Client: How does a nanobody grip a site that mixes oily and aromatic side chains with charges of both signs? My target is a peptidase M28 domain-containing protein from a marine sediment metagenome.

Target sequence: MTTKYILEGKTPKPVDNILEWGRWFETADRKVAYTKMWLDVNVSTVFLGLDHSFGRGTPILFETMIFGGKQDDYQERYHTWEEAEVGHKQACILSEGNFFEFLYTLLKVAFGPRAKKGD

Starting nanobody: QVQLVESGGGSVQAGGSLRLSCAASGKIRRNSTIGWFRQAPGKEREGVAALLREDGLTYYADSVKGRFTVSLDNAKNTVYLQMNSLKPEDTALYYCAASFGHAHRFRDDESYQYWGQGTQVTVSA

The two are predicted to dock like this:
């Protein structure tokens, strides 16, 4: 018995009525975030509309996928919109294929012309 | 990486039935959405049906509800669209499409990453 959910804003709301859920689901935009990365890599985070814990604890209602690159077929799932937003950012970092490359890029921003002159 | 191949199209008289097949060359992920789309001459492509594979849930356009049924054969890695009580307005090129994960808008073709080449269905009056 899989509980069905809709979104009111960013908050999942359980619904028992399959017709109410179906009408919402038919037109809803379930996107939490979508990021185009380089080299045709994409990171997509969506609201699932169904509890993928299948009643075994806190509902699992959000999912991030990576399309392309070394992390093609990456999948992570979350309970809340806020967790999904964090997870999306983490997936973007991972999809660069090198965590140190991301950190090096961040250091370049921090060490840029202004930081270089003041440091 | 999934290639989709549709088959089963053809000509049929109004009131007849056809079953379309969509064979995947590669594993359709358990969390994929499989969609059927159609495009009639001079019209925009429209979503007809979708199957949320992991949950076994299905969605249909109002114009085909009660007449079309989507199903999955996991052993054959094949999705079917059973089309009953066909009408001339069902004449179109039918496409199978798949997303990597859950399609965020099941009827929008932008939610699907893999597409077949289409199979023609012609329904004569």
């Amino acid at each position: 018995m899989t509980t069905k959910y809709i979104l009111e804003g960013k908050t999942p709301k359980p619904v028992d009525n399959i017709l109410e859920w179906g009408r919402w689901f038919e037109t809803a935009d379930r996107k939490v975030a979508y990021t185009k990365m380089w080299l045709d890599v994409n990171v997509s985070t969506v609201f699932l509309g169904l509890d993928h814990s299948f009643g075994r604890g806190t509902p699992i209602l959000f999912e991030t996928m990576i399309f392309g690159g070394k992390q093609d077929d990456y999948q992570e799932r979350y309970h809340t919109w806020e967790e999904a937003e964090v997870g999306h950012k983490q997936a973007c970092i991972l999809s660069e294929g090198n965590f140190f490359e991301f950190l090096y890029t961040l250091l370049k921003v921090a060490f840029g012309p202004r930081a270089k002159k003041g440091d | 990486q999934v290639q989709l191949v549709e088959s089963g199209g053809g000509s049929v008289q109004a009131g007849g039935s056809l079953r379309l097949s969509c064979a995947a060359s590669g594993k359709i992920r358990r969390n994929s959405t499989i969609g059927w789309f159609r495009q009639a001459p001079g019209k925009e492509r429209e979503g007809v049906a979708a199957l949320l594979r992991e949950d076994g849930l299905t969605y249909y356009a109002d114009s085909v509800k009660g007449r079309f049924t989507v199903s999955l054969d996991n052993a054959k890695n094949t999705v079917y669209l059973q089309m009953n009580s066909l009408k001339p307005e069902d004449t179109a090129l039918y496409y199978c499409a798949a997303s990597f994960g859950h399609a965020h808008r099941f009827r929008d073709d932008e939610s699907y990453q893999y597409w077949g080449q289409g199979t023609q269905v012609t329904v004569s009056a």

Consultant: It has to cover nonpolar surface without burying charges unpaired. All structures and outcomes here are computed, not measured, and numbering runs sequentially along each chain. Each design is compared with the template, the best design so far.

Client: How do you rate G101R, in the binder's CDR3?

Consultant: Most likely harmful, by the prediction. Gly101 only grazes target Met65 and Phe67, and with arginine no reliable pose emerges. A long, charged side chain may not fit there.

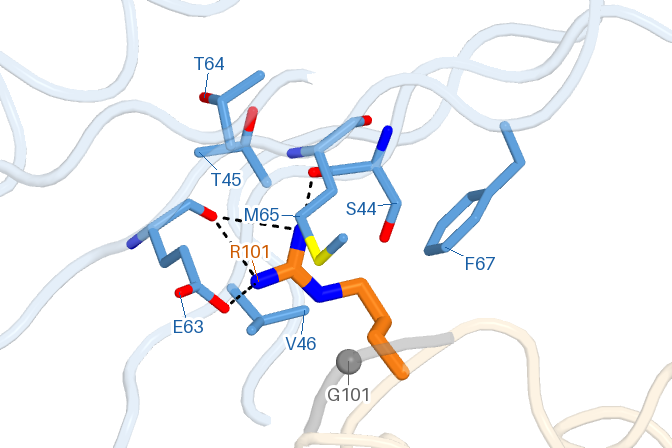
G101R near target Met65 and Phe67, with the old side chain gray, the new one orange and target residues blue. The close-ups each come from a single predicted structure, whose polar contacts are dashed; the description keeps to bonds found in a majority of the models.

Client: Following Q113D, how does the binder compare with the template?

Consultant: It is predicted to bind comparably. Gln113 in CDR3 hardly reaches target Phe67, and aspartate makes no lasting contact, so little seems at stake.

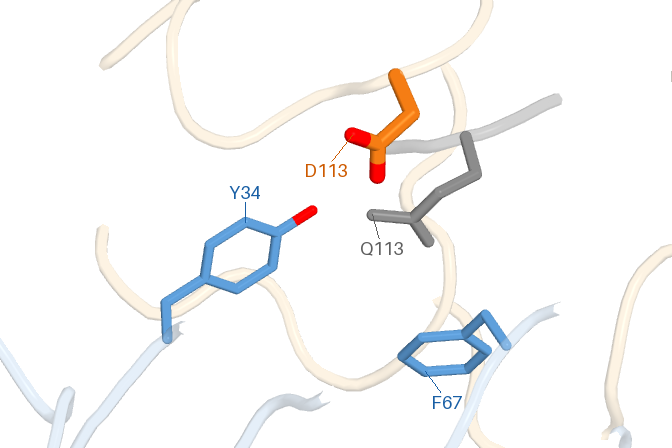
Q113D with target Tyr34 and Phe67.

Client: Weaker or stronger with Y59W?

Consultant: Neither, as modelled. Tyr59 in CDR2 rests on target Phe25, whereas tryptophan packs against and hydrogen-bonds to target Glu26. Binder Leu52 also loses Phe25, so gains and losses may cancel.

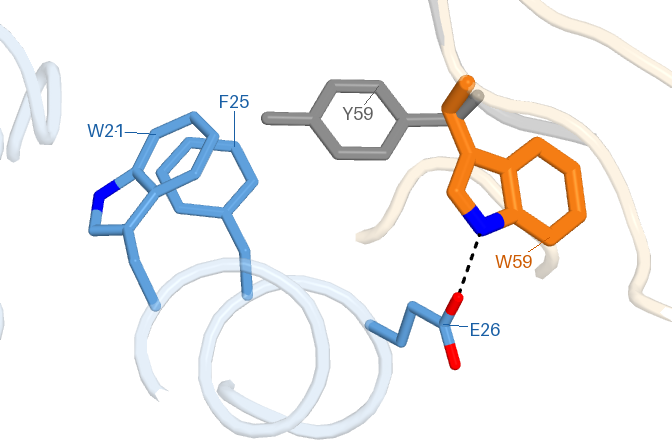
Y59W with target Trp21, Phe25 and Glu26.

Client: Is binding preserved with H104F?

Consultant: Preserved and improved, the prediction says. His104 in CDR3 packs on target Arg30, Lys31 and Val46. Phenylalanine keeps the backbone hydrogen bond to that arginine and packs on Lys31, Val46 and now Tyr34, while binder Asn31 gains target Met65. A less polar ring probably suits these nonpolar surfaces, including the lysine's hydrocarbon stem. H104F enters the template.

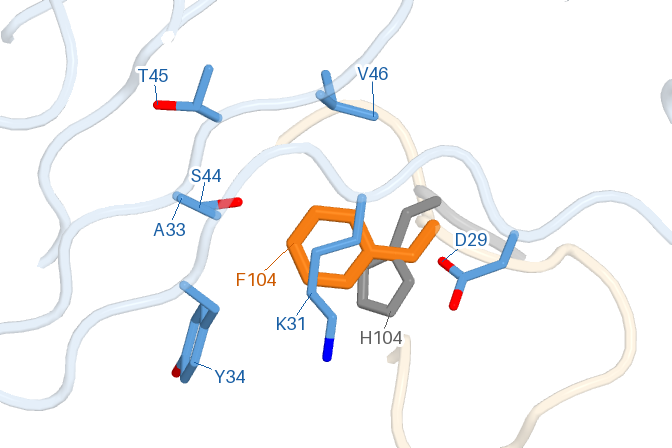
H104F with target Lys31, Tyr34 and Val46.

Client: How does F106G affect the favorability of binding?

Consultant: Computed favorability drops sharply. Phe106 in CDR3 lies against target Phe25, and glycine leaves no dependable pose. Removing the ring probably costs aromatic packing and may loosen the loop.

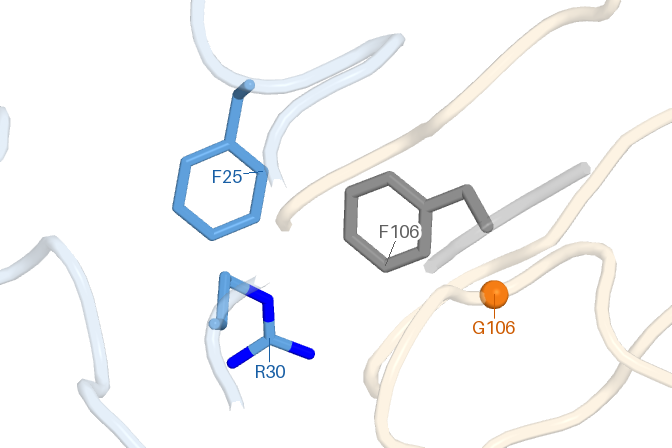
F106G with target Phe25 and Arg30.

Client: What is your rating of D55N?

Consultant: Most likely neutral for predicted binding. Asp55 in CDR2 packs on target Leu50, while asparagine just brushes Trp21. Binder Leu57 gains target Phe25 and binder His102 hydrogen-bonds to target Arg30, but binder Asn31 loses Met65. The negative charge appears dispensable.

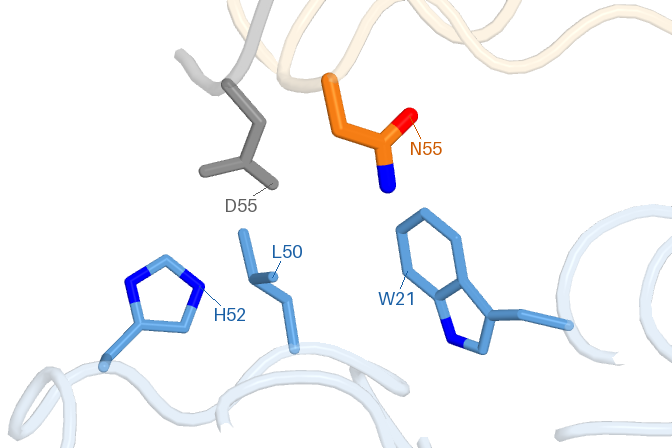
D55N with target Trp21, Leu50 and His52.

Client: How does G101L compare with the template?

Consultant: It is expected to bind worse. Leucine packs on target Ser44 and Met65, going beyond glycine's light touch. Binder Phe106 gains target Arg30, and binder Glu54 loses packing on target His52. Since arginine also fares worse, I infer that this position needs glycine's small size or backbone freedom.

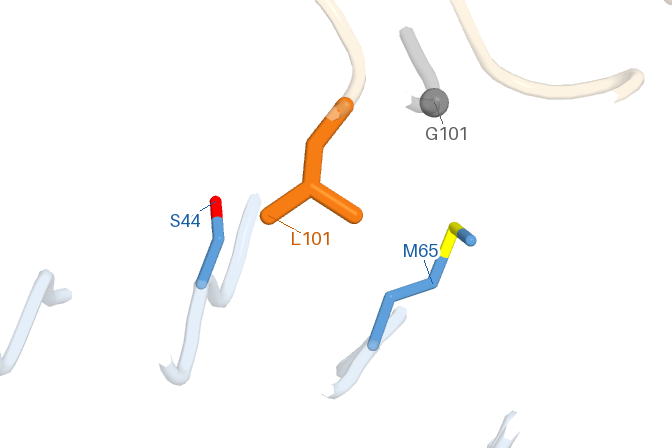
G101L with target Ser44 and Met65.

Client: Is the binder weaker or stronger with F104L?

Consultant: Much weaker, as predicted. Phe104 lies against target Lys31, Tyr34 and Val46, but the leucine design has no trustworthy pose. Hydrophobicity alone seems insufficient, perhaps because a branched side chain cannot replace a flat ring.

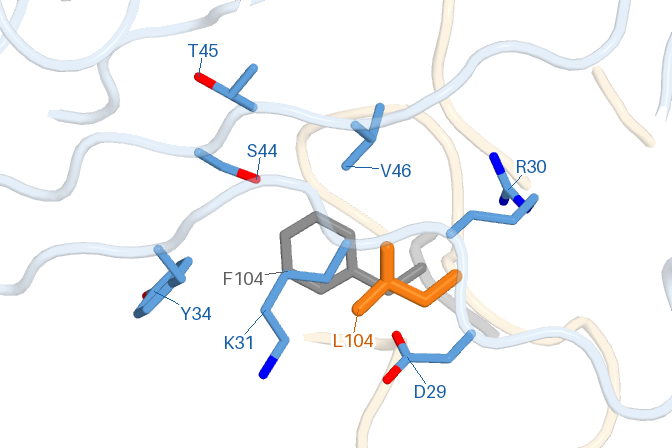
F104L with target Lys31, Tyr34 and Val46.

Client: Does binding survive D55R with F100P?

Consultant: No, predicted binding is greatly reduced. In the template, Asp55 touches target Leu50, and Phe100 in CDR3 touches target Phe67. The new pose is too uncertain to interpret, and either the charge reversal or the backbone-restricting proline could be responsible.

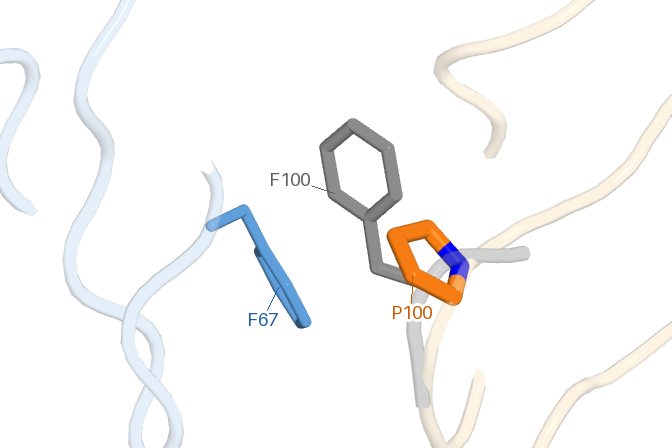
F100P with target Phe67.

Client: What does F104M do to the favorability of binding?

Consultant: It goes down in the model. Methionine keeps phenylalanine's backbone hydrogen bond and packing partners, and adds target Ser44, so the contacts alone do not explain the loss. A flexible chain may pay more to settle in place than a rigid ring.

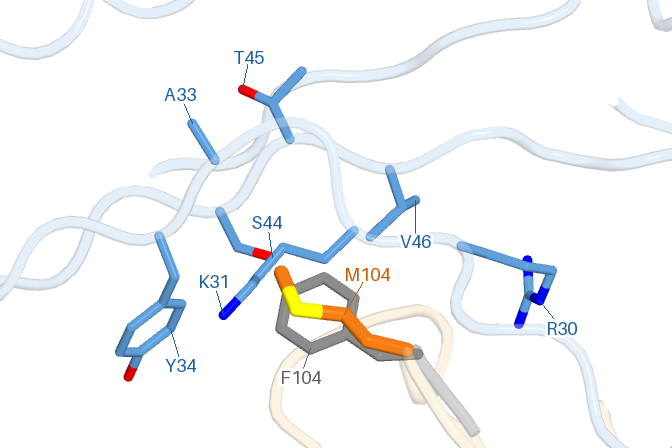
F104M with target Lys31, Tyr34, Ser44 and Val46.

Client: How would you rate D55N with F100P?

Consultant: Probably harmful, going by the prediction. Asn55 still meets target Leu50, and Pro100 still meets Phe67. D55N alone is neutral, which points to proline, perhaps through its constraint on the loop. The larger loss with D55R suggests that arginine adds a cost alongside proline.

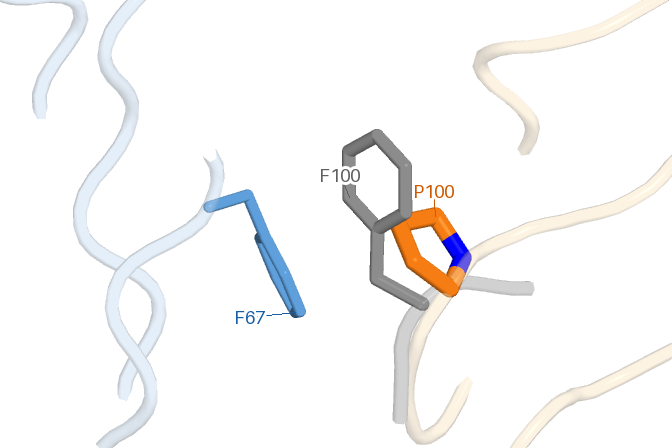
F100P beside target Phe67.

Client: Following R29Y and F100H, how does the binder compare?

Consultant: It is predicted to bind better. Arg29 in CDR1 packs on target Met65 and forms salt bridges with Asp72 and Asp73. Tyrosine instead packs on Phe67 and both aspartates, hydrogen-bonding to Asp72, while His100 keeps the Phe67 contact. Binder Arg30 and His102 gain hydrogen bonds to target Gln75 and Arg30 respectively, though binder Asn31 and Glu54 lose packing. Tyrosine may suit this part-aromatic, part-acidic patch, but neither substitution can be credited alone. Both join the template.

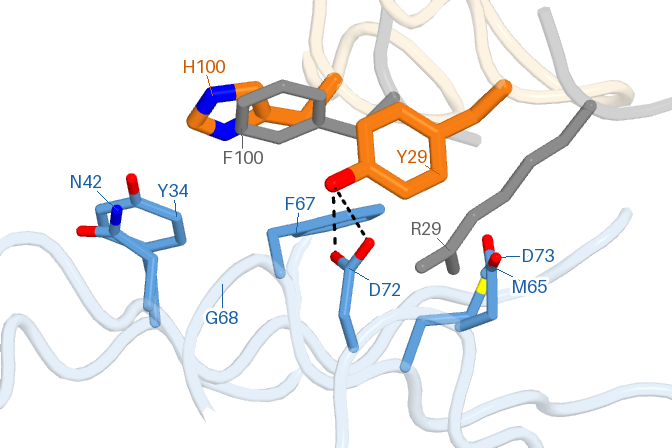
R29Y and F100H with target Met65, Phe67, Asp72 and Asp73.

Client: Weaker or stronger with Y29I and R105L?

Consultant: Far weaker, as modelled. Ile29 packs on target Met65, giving up tyrosine's contacts with Phe67 and the aspartates. Leu105 in CDR3 packs on target Ala28 and Asp29 but cannot keep arginine's salt bridge to Asp29. Both remove polar partners from acidic residues, so either could contribute.

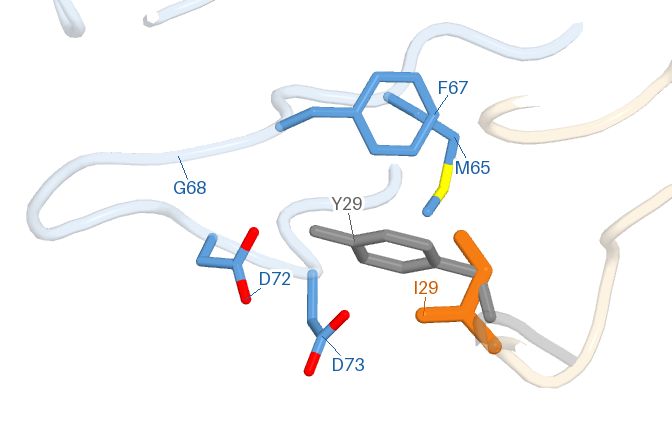
Y29I with target Met65, Phe67, Asp72 and Asp73.

Client: Is binding preserved with R107F?

Consultant: Essentially, yes, according to the prediction. Arg107 in CDR3 forms a salt bridge with target Glu26 in the starting design, but in this template it only skims Glu26 and Thr27. Phenylalanine likewise skims Glu26. Binder Phe106 gains packing on target Arg30, while binder His102 loses its hydrogen bond there. Position 107 looks peripheral.

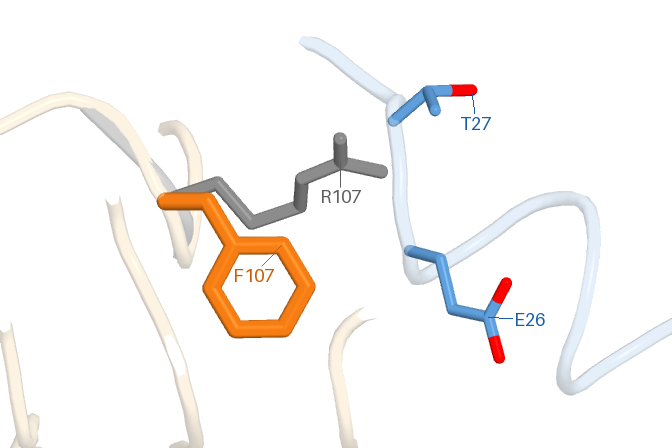
R107F with target Glu26 and Thr27.

Client: How is favorability affected by R30Q with F104D?

Consultant: It falls steeply in the calculation. Binder Arg30 in CDR1 hydrogen-bonds to target Gln75, whereas glutamine finds no steady partner. Asp104 keeps the backbone hydrogen bond and target Lys31, but loses Tyr34 and Val46 and brings negative charge near target Asp29. Binder His102 also loses its hydrogen bond. Lost packing and repulsion are plausible causes, though R30Q may contribute.

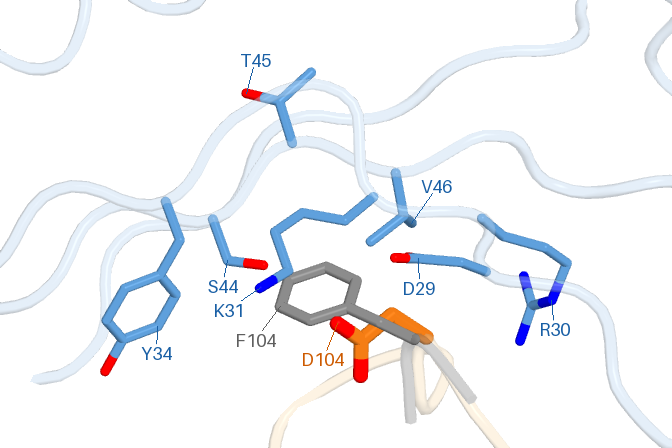
F104D with target Asp29, Lys31, Tyr34 and Val46.

Client: How do you rate R30K with F104H?

Consultant: Harmful, most likely, as computed. Binder Lys30 loses the hydrogen bond to target Gln75. His104 retains phenylalanine's contacts and adds a hydrogen bond to target Ser44. The result fits the earlier preference for phenylalanine over histidine, although the lysine's share is unknown.

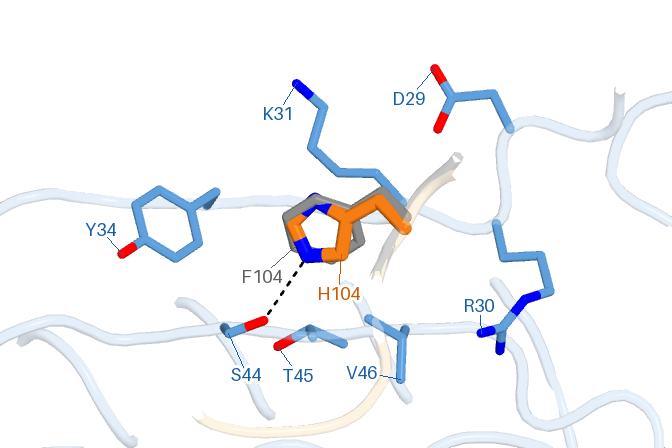
F104H with target Lys31, Tyr34, Ser44 and Val46.

Client: Following E54D and L57Y, how does the binder compare with the template?

Consultant: Predicted binding is comparable. Both sit in CDR2. Asp54 keeps the salt bridge to target Arg77 without glutamate's close approach to the like-charged target Glu63. Tyr57 stays on target Trp21 and trades Leu50 for Phe25. Each retains its basic role, which may explain the tie, and neither is carried forward.

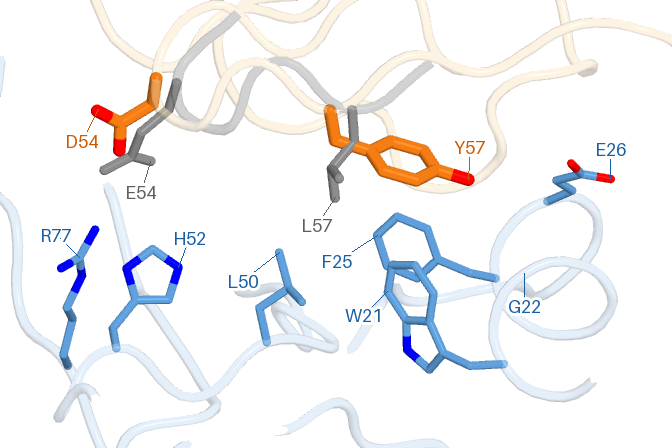
L57Y and E54D with target Trp21, Phe25, Leu50 and Arg77.

Client: Weaker or stronger with L52N?

Consultant: Stronger, the model predicts. In this template Leu52 in CDR2 has no steady target contact, and neither does asparagine. Binder His100 gains packing on target Asn42, while binder His102 loses its hydrogen bond to target Arg30. The contacts offer no clear explanation, though an indirect effect on loop shape is possible. L52N is kept.

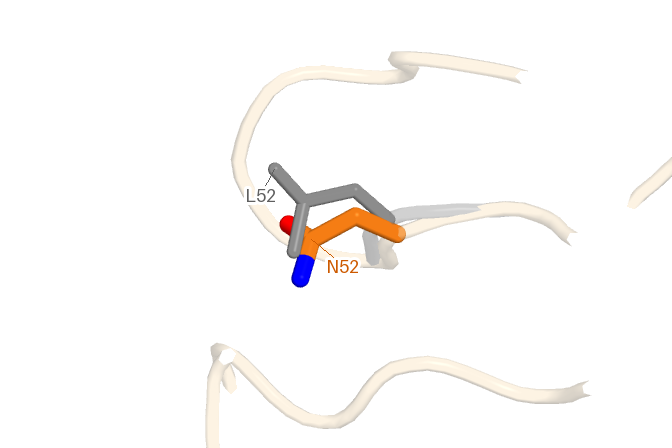
L52N, with no target residue close enough to be drawn.

Client: Which design comes out best overall?

Consultant: The one carrying R29Y, L52N, F100H and H104F. It is predicted to bind far better than the starting nanobody, with moderate confidence in its modelled interface.

Final sequence: QVQLVESGGGSVQAGGSLRLSCAASGKIYRNSTIGWFRQAPGKEREGVAALNREDGLTYYADSVKGRFTVSLDNAKNTVYLQMNSLKPEDTALYYCAASHGHAFRFRDDESYQYWGQGTQVTVSA

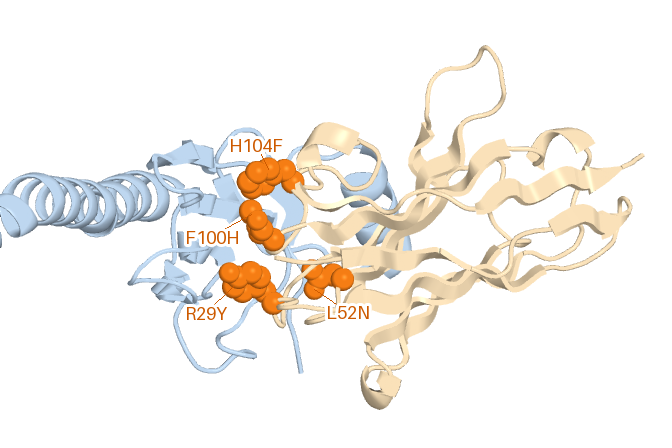
The whole final complex, with the target pale blue, the binder pale orange and side chains that differ from the start as orange spheres.

Client: What does this target want from a binder?

Consultant: The predictions favor aromatic rings in CDR3: Phe104 against target Lys31, Tyr34 and Val46, with its backbone bonded to target Arg30, and Phe106 against target Phe25. They favor glycine at binder position 101 and, as a pair, binder Tyr29 and His100 around target Phe67, with the tyrosine hydrogen-bonding to Asp72. Asn52 is also preferred, for unclear reasons.

The best design retains salt bridges from binder Arg105 to target Asp29 and from binder Glu54 to target Arg77, though neither is tested in isolation. Binder positions 59, 107 and 113 tolerate the substitutions tried, as does 55 with asparagine.

The predictions argue against bulk at 101, stripping the ring from 106, proline at 100, and aliphatic or probably acidic replacements at 104. They also disfavor making 29 and 105 both aliphatic, where the target presents acidic side chains.